Mutations in a minibinder against an OsmC family protein

The binder covers a largely hydrophobic helix face of the target, the exposed edge of a neighboring β-strand, and the loop that joins them. The target is an OsmC family protein from Gammaproteobacteria, possibly a single domain of it, and the binder has 83 residues. All structures and outcomes here are computed, so any effect on binding is a plausible estimate rather than a measurement.

Target sequence: MSRPLLNGIDLEALTAYTEQVAAVPADAISSYGIEAHWRGGVHSEIRTLNQSLGDTLIEKDFRFDVGEPEQLLGDNRYPTPQEYLLGGMAGCMMVGFVAGATSNGIRLDEVKLTITGGSGFAWLPRRRPAGADRIC

Starting binder sequence: MKIILEVRARNPENVISTFLRVVFRMLNDDDDDEALLDAIEILESGPRARVSLEIGRYNVRIDAETEPDSDSTTTTIRIVVRI

Here is the predicted structure of the unmutated complex.
């Protein structure tokens, strides 16, 4: 029988995982990485490396391309570096928000994040003390 | 930078407090229980409420609206964060 889901999350599994890492904190340690491969001009292809979570190896092979608009010497075929940085921040906030709401029994009907910034904002969250790093 | 979080959710009576706890944790670790509780009190004071506050170096405006008296009781929250 499938377990009931809240917001698409198996709450019993979430609770069990939370108790596991409280008992063995090393089980929550994760490592991950990417490779960026230059493809000419301002185009690069990003490839994910494998992830570890505690003693578990999680094999990954995701790829995505990075570029620029024509005004910045690209061909406007791929998201910009800044858009990926904002996307990563939004994804991190979304995971934290949804996990937090779900662990407190709240059913979510809609969640939308909108993040806007200008030149330079994409790297400010990465260099800020504590706050931006803690959102994940 | 500007961040807008828009949420529509169902839960009888604790939706606002729970959302704010999650958001405050995302913006500021664990030091602002007094500011959090003050904001919750204001936002729960009626079916529509608004609060503006500073959390660390963030300027935050929160608007909440709760539809009472239905099987699908719904709370809508809009949070705008500026740096």
């Amino acid at each position: 029988m499938s377990r009931p889901l809240l917001n698409g999350i198996d709450l019993e599994a979430l609770t069990a995982y939370t108790e596991q890492v409280a008992a063995v904190p090393a089980d929550a340690i994760s490592s991950y990485g990417i490779e960026a491969h230059w493809r000419g001009g301002v185009h690069s292809e990003i490839r994910t490396l494998n992830q570890s979570l505690g003693d578990t190896l999680i094999e990954k092979d995701f790829r995505f391309d990075v570029g620029e608009p024509e005004q910045l010497l690209g061909d406007n075929r791929y998201p910009t570096p800044q858009e990926y940085l904002l996307g990563g921040m939004a994804g991190c906030m979304m995971v934290g928000f949804v996990a937090g709401a779900t662990s407190n029994g709240i059913r979510l009907d809609e969640v939308k994040l909108t993040i806007t910034g200008g030149s330079g904002f994409a790297w400010l969250p990465r260099r800020r003390p504590a706050g931006a790093d803690r959102i994940c | 930078m500007k961040i807008i979080l828009e949420v529509r959710a169902r839960n009888p009576e604790n939706v606002i407090s729970t959302f704010l706890r999650v958001v405050f944790r995302m913006l500021n670790d664990d030091d602002d229980d007094e500011a959090l509780l003050d904001a919750i009190e204001i936002l729960e004071s009626g079916p529509r409420a608004r609060v503006s506050l500073e959390i660390g170096r963030y300027n935050v405006r929160i608007d909440a609206e709760t539809e009472p008296d239905s099987d699908s009781t719904t709370t809508t929250i809009r949070i705008v964060v500026r740096i």

In the starting model, the binder's first strand pairs through backbone hydrogen bonds with the target's Arg107 to Thr116. Its first helix lies against the target's Met93, Phe97, Asn104, Ile106 and Leu108. Each candidate makes one mutation in the incumbent, the best binder so far, and is compared with it.

(1) Arg57Glu scores level with the incumbent, which remains the starting design. Position 57 lies in a binder loop, and neither side chain makes a steady contact with the target. That probably explains why even a reversal of charge has so little effect.

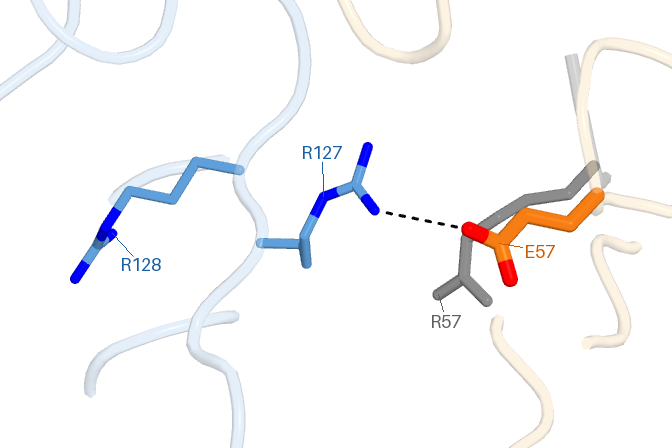
Arg57Glu is shown with the target's Arg127 and Arg128, with the old side chain in gray, the new one in orange and target residues in blue. Throughout, dashed lines are the polar contacts of just the one model drawn; the description keeps to bonds found in a majority of the models.

(2) Val23Thr leaves the score about where it was and is not kept. Val23, in the binder's first helix, has no steady target contact, while threonine just brushes the target's Phe97. Elsewhere, the binder's Phe19 trades the target's Ile106 for Ala101, and the binder's Val7 loses contact with Phe97. Threonine has nearly the size and branched shape of valine, which may be why its hydroxyl is tolerated.

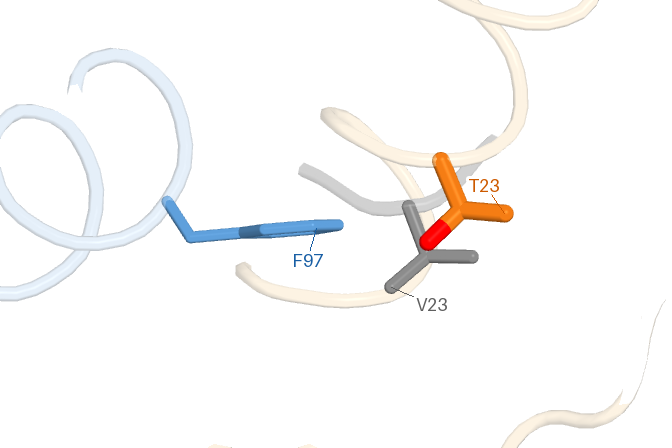
Val23Thr is shown with the target's Phe97.

(3) With Arg57Gln, the candidate again scores alongside the incumbent, which stays. Glutamine, like arginine, forms no lasting contact with the target, so removing the charge from this loop position appears to matter no more than reversing it.

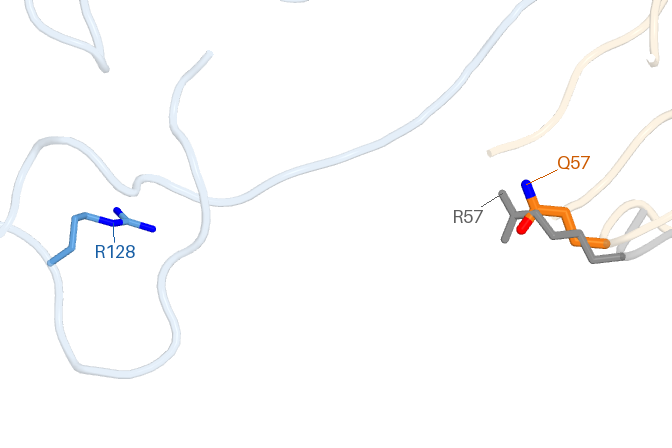
Arg57Gln is shown with the target's Arg128.

(4) Arg10Gln scores on a par with the incumbent and is set aside. Arg10, at the end of the binder's first strand, forms a salt bridge with the target's Asp109 but also sits near the like charge of the target's Arg107. Glutamine keeps the backbone hydrogen bond to Arg107, rests against both residues and replaces the salt bridge with a hydrogen bond. Giving up an attraction and a repulsion together may roughly balance out.

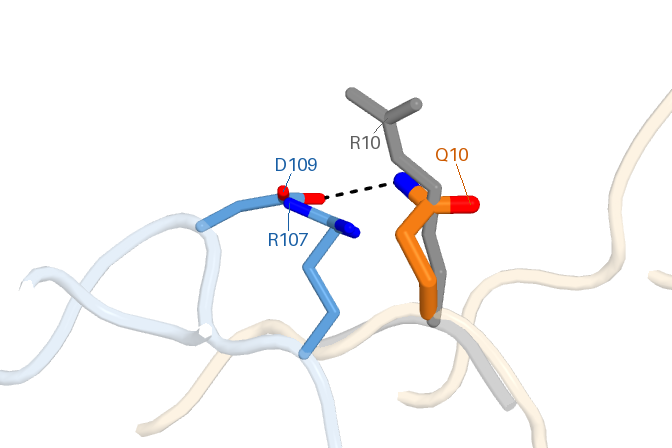
Arg10Gln is shown with the target's Arg107 and Asp109.

(5) Ile4Tyr scores below the incumbent and is dropped. Ile4, in the binder's first strand, engages the target's Thr114 through the backbone. Tyrosine preserves that bond and adds side-chain packing against Thr114, so the contacts do not account for the decline. One possibility is that a large ring suits this strand position less well than a compact, β-branched side chain.

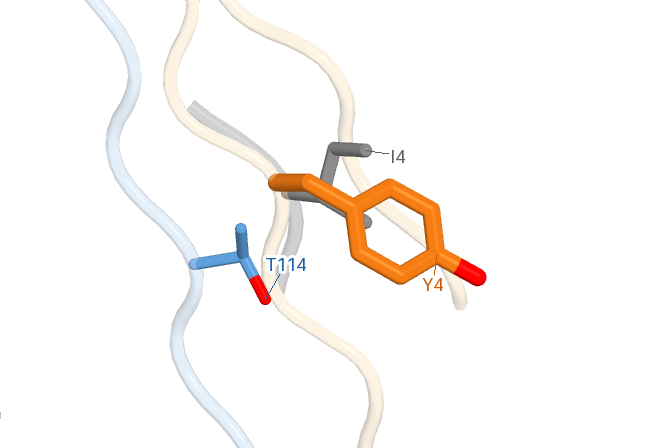
Ile4Tyr is shown with the target's Thr114.

(6) Arg57Tyr scores neither above nor below the incumbent to any clear degree, and is not retained. The aromatic ring finds no steady partner on the target. With positive, negative, neutral polar and aromatic side chains all faring alike, this loop position seems to contribute little to predicted binding.

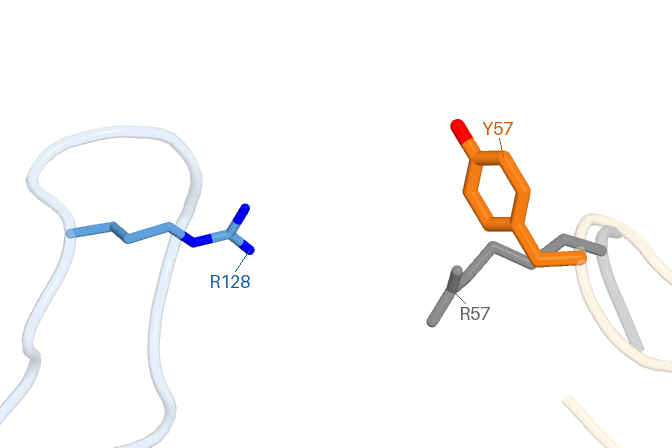
Arg57Tyr is shown with the target's Arg128.

(7) For Asn11Pro the score is essentially unchanged, and the incumbent stands. Asn11, at the tip of the binder's first strand, hydrogen-bonds to the backbone of the target's Gly105. Proline cannot donate such a bond and only grazes Gly105 and Ile106. The binder's Phe19 shifts from the target's Ile106 to Ala101, and its Val23 takes over from Val7 against the target's Phe97, while Arg10 loses its packing on the target's Asp109. The bond to Gly105 thus appears dispensable in this design.

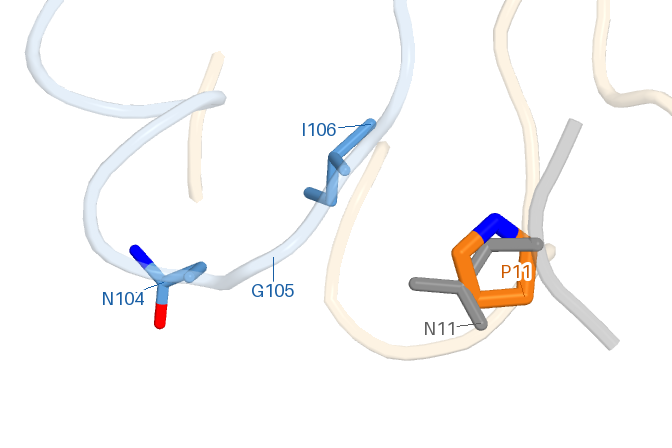
Asn11Pro is shown with the target's Asn104, Gly105 and Ile106.

(8) Val7Arg scores far below the incumbent and is rejected. Val7, midway along the binder's first strand, sits against the target's Phe97 and Val111. The mutant cannot be placed on the target with confidence, so its contacts are unknown. A long, charged side chain is probably hard to accommodate in a hydrophobic space that suits valine.

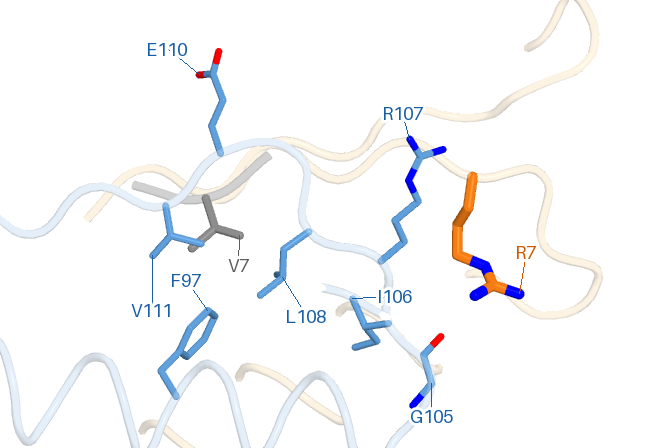
Val7Arg is laid onto the earlier design's pose, with the target's Phe97, Val111 and residues of the stretch from Gly105 to Glu110.

(9) Val23Arg falls below the incumbent's score and is discarded. Where valine has no steady contact, arginine makes a glancing one with the target's Met93. Two neighbors in the binder helix lose packing: Val22 against the target's Phe97, and Met26 against Met93. The larger, charged residue seems to disturb how the helix sits on this nonpolar patch.

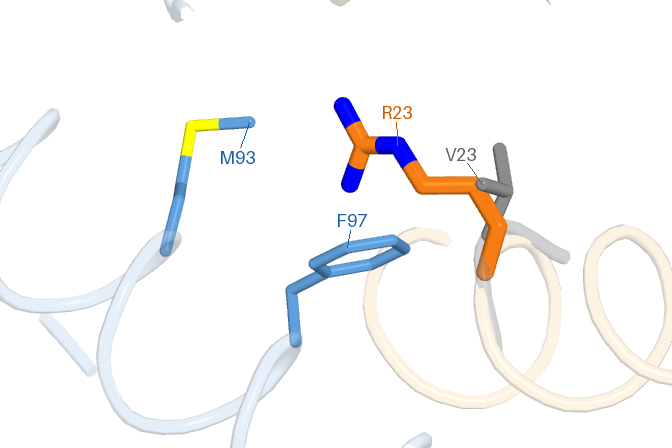
Val23Arg is shown with the target's Met93 and Phe97.

(10) Thr74Leu scores above the incumbent and replaces it. Thr74, in the binder's fourth strand, has no steady contact with the target, and leucine only skims the target's Asp109. The clearer changes lie elsewhere. The binder's Asn11 now packs against the target's Arg107 and hydrogen-bonds to its backbone, and the binder's Val23 settles onto the target's Phe97. The benefit is therefore probably indirect, perhaps from the more hydrophobic leucine firming up the binder's own packing.

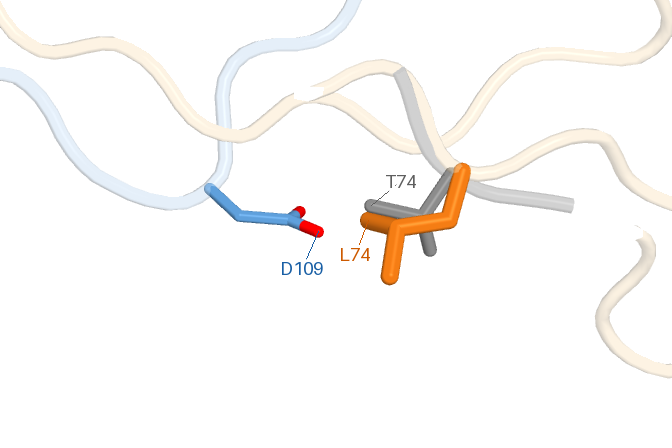
Thr74Leu is shown with the target's Asp109.

(11) Met26Val, made with Leu74 in place, lifts the score above the incumbent's, and both mutations are carried forward. Met26, in the binder's first helix, packs against the target's Met93 and Phe97. Valine keeps both contacts and adds Gly96. Because glycine has no side chain, it leaves a shallow spot on the target helix where a short, branched residue may fit more closely than methionine. The binder's Phe19 also gains the target's Ala101, although it and Val7 both lose contact with Phe97.

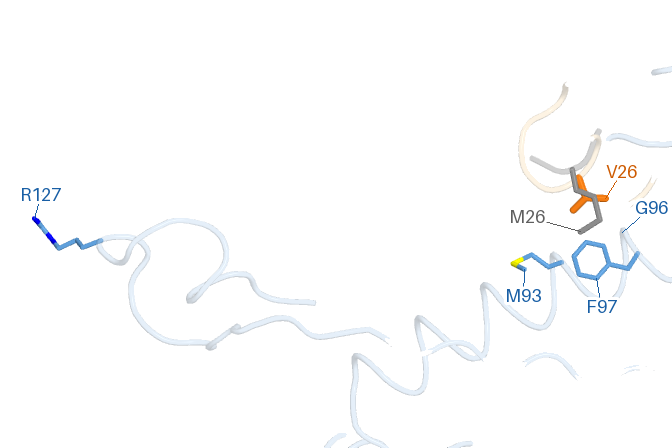
Met26Val is shown with the target's Met93, Gly96, Phe97 and Arg127.

(12) Leu5Glu scores below the new incumbent and is not adopted. Leu5, in the binder's first strand, lies against the target's Phe97 and Leu113, whereas glutamate retains only Phe97. Farther along the strand, Arg8 loses its packing on the target's Glu110, and Asn11 loses Ile106 and its bond to the Arg107 backbone. Val7 regains Phe97, and Arg10 moves up against the like-charged Arg107. A carboxylate is costly to bury among nonpolar groups, which likely unsettles the strand.

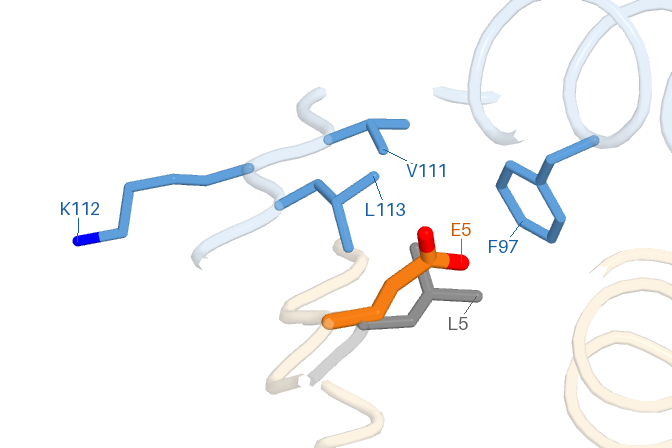
Leu5Glu is shown with the target's Phe97, Val111, Lys112 and Leu113.

(13) Arg10Trp puts the candidate far below the incumbent, which is retained. Tryptophan keeps the backbone bond to the target's Arg107 and leans on that residue, but gives up both the packing and the salt bridge with Asp109. The binder's Asn11 also loses its hold on the target's Ile106 and Arg107. A new salt bridge from the binder's Arg8 to Asp109 and the return of Val7 and Phe19 to Phe97 do not compensate. Glutamine was tolerated here in the starting design, so the lost charge alone is an unlikely cause. The position more probably needs a flexible polar group that can engage Asp109 without displacing its neighbor.

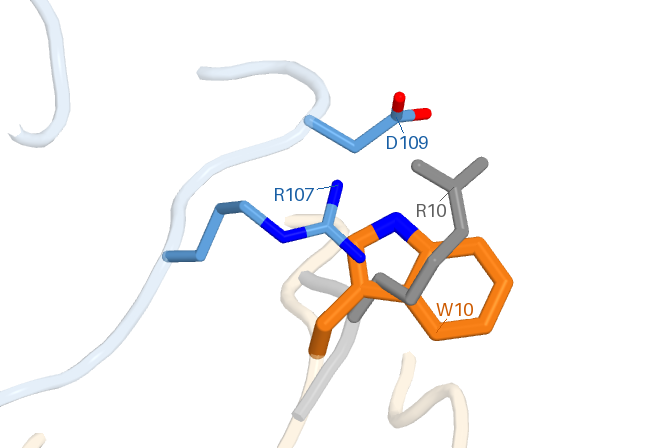
Arg10Trp is shown with the target's Arg107 and Asp109.

(14) Asn14Lys also scores far below the incumbent and is left behind. Asn14, in the loop leading into the binder's first helix, has no steady target contact. Lysine reaches the target's Asn104, and the binder's Val7 and Val15 pick up Phe97. However, Asn11 loses its contacts with the target's Ile106 and Arg107, including the hydrogen bond, and Arg10 approaches the positive charge of Arg107. Asparagine often stabilizes turns, so its role may be to shape the loop that positions these residues.

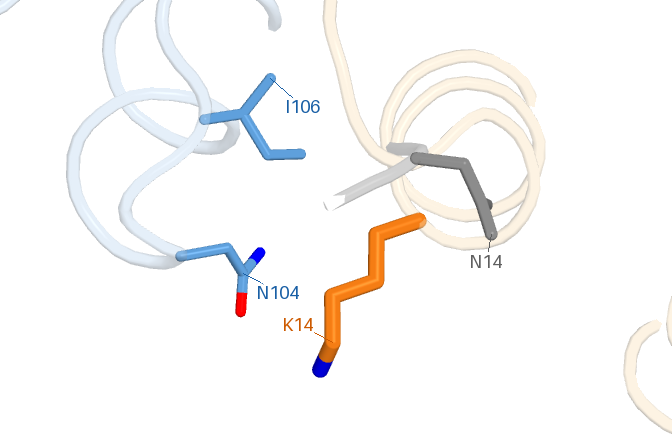
Asn14Lys is shown with the target's Asn104 and Ile106, with the old binder laid onto the new pose.

(15) With Val23Leu, the score drops far below the incumbent's, and valine stays. In the incumbent, Val23 packs against the target's Phe97, but leucine makes no steady target contact despite its greater size. The binder's Phe19 moves from the target's Ala101 to Phe97, Val7 returns to Phe97, and Arg10 nears the like-charged Arg107. Together with the earlier threonine and arginine results, this suggests that size and shape matter more here than hydrophobicity.

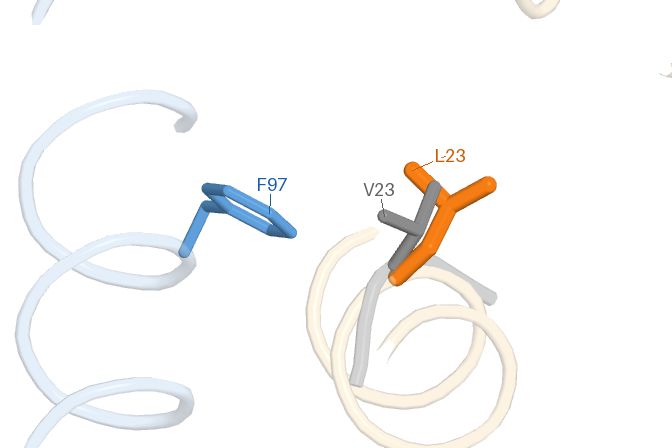
Val23Leu is shown with the target's Phe97.

(16) Ile4Val scores about the same as the incumbent and is not taken up. Valine keeps the backbone hydrogen bond to the target's Thr114, the only contact isoleucine makes. Both residues are β-branched and favor strands, which may explain why this exchange is tolerated while tyrosine is not.

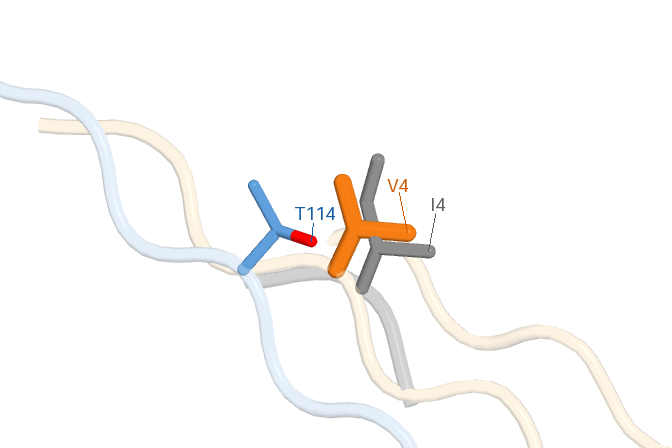
Ile4Val is shown with the target's Thr114.

The best design overall is candidate 11, which carries Thr74Leu and Met26Val. It scores far above the starting design, and its interface is predicted with confidence.

Final binder sequence: MKIILEVRARNPENVISTFLRVVFRVLNDDDDDEALLDAIEILESGPRARVSLEIGRYNVRIDAETEPDSDSTLTTIRIVVRI

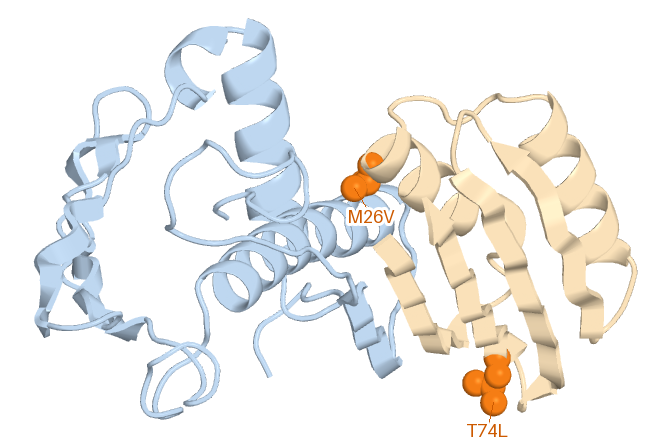
The final complex is shown with the target in pale blue, the binder in pale orange and the side chains that differ from the start as orange spheres.

Against this target, the predictions favor a binder strand paired along the exposed edge, with binder positions 2, 4, 6, 8 and 10 bonding to the backbone between the target's Thr116 and Arg107. The intervening Met1, Ile3, Leu5, Val7 and Ala9 supply nonpolar packing against the target's Met89, Met93, Phe97, Leu108, Val111, Leu113 and Ile115. On the polar face, the binder's Glu6 pairs with the target's Lys112, and position 10 suits arginine or glutamine opposite Asp109. The binder's Asn11 anchors the strand tip to the target's Ile106 and Arg107 in the final model, although proline is tolerated there in the starting design.

On the helical side, the models favor compact hydrophobic residues. The binder's Val22, Val23, Val26 and Leu27 together cover the target's Met93, Gly96, Phe97 and Gly100, while Val15, Thr18 and Phe19 cover Ala101, Asn104 and Ile106. Leucine at binder position 74 and asparagine at 14 seem to help indirectly, and position 57 accepts every side chain tried. The predictions disfavor charged residues at 5 and 7, bulky rings at 4 and 10, lysine at 14, and side chains longer than valine at 23.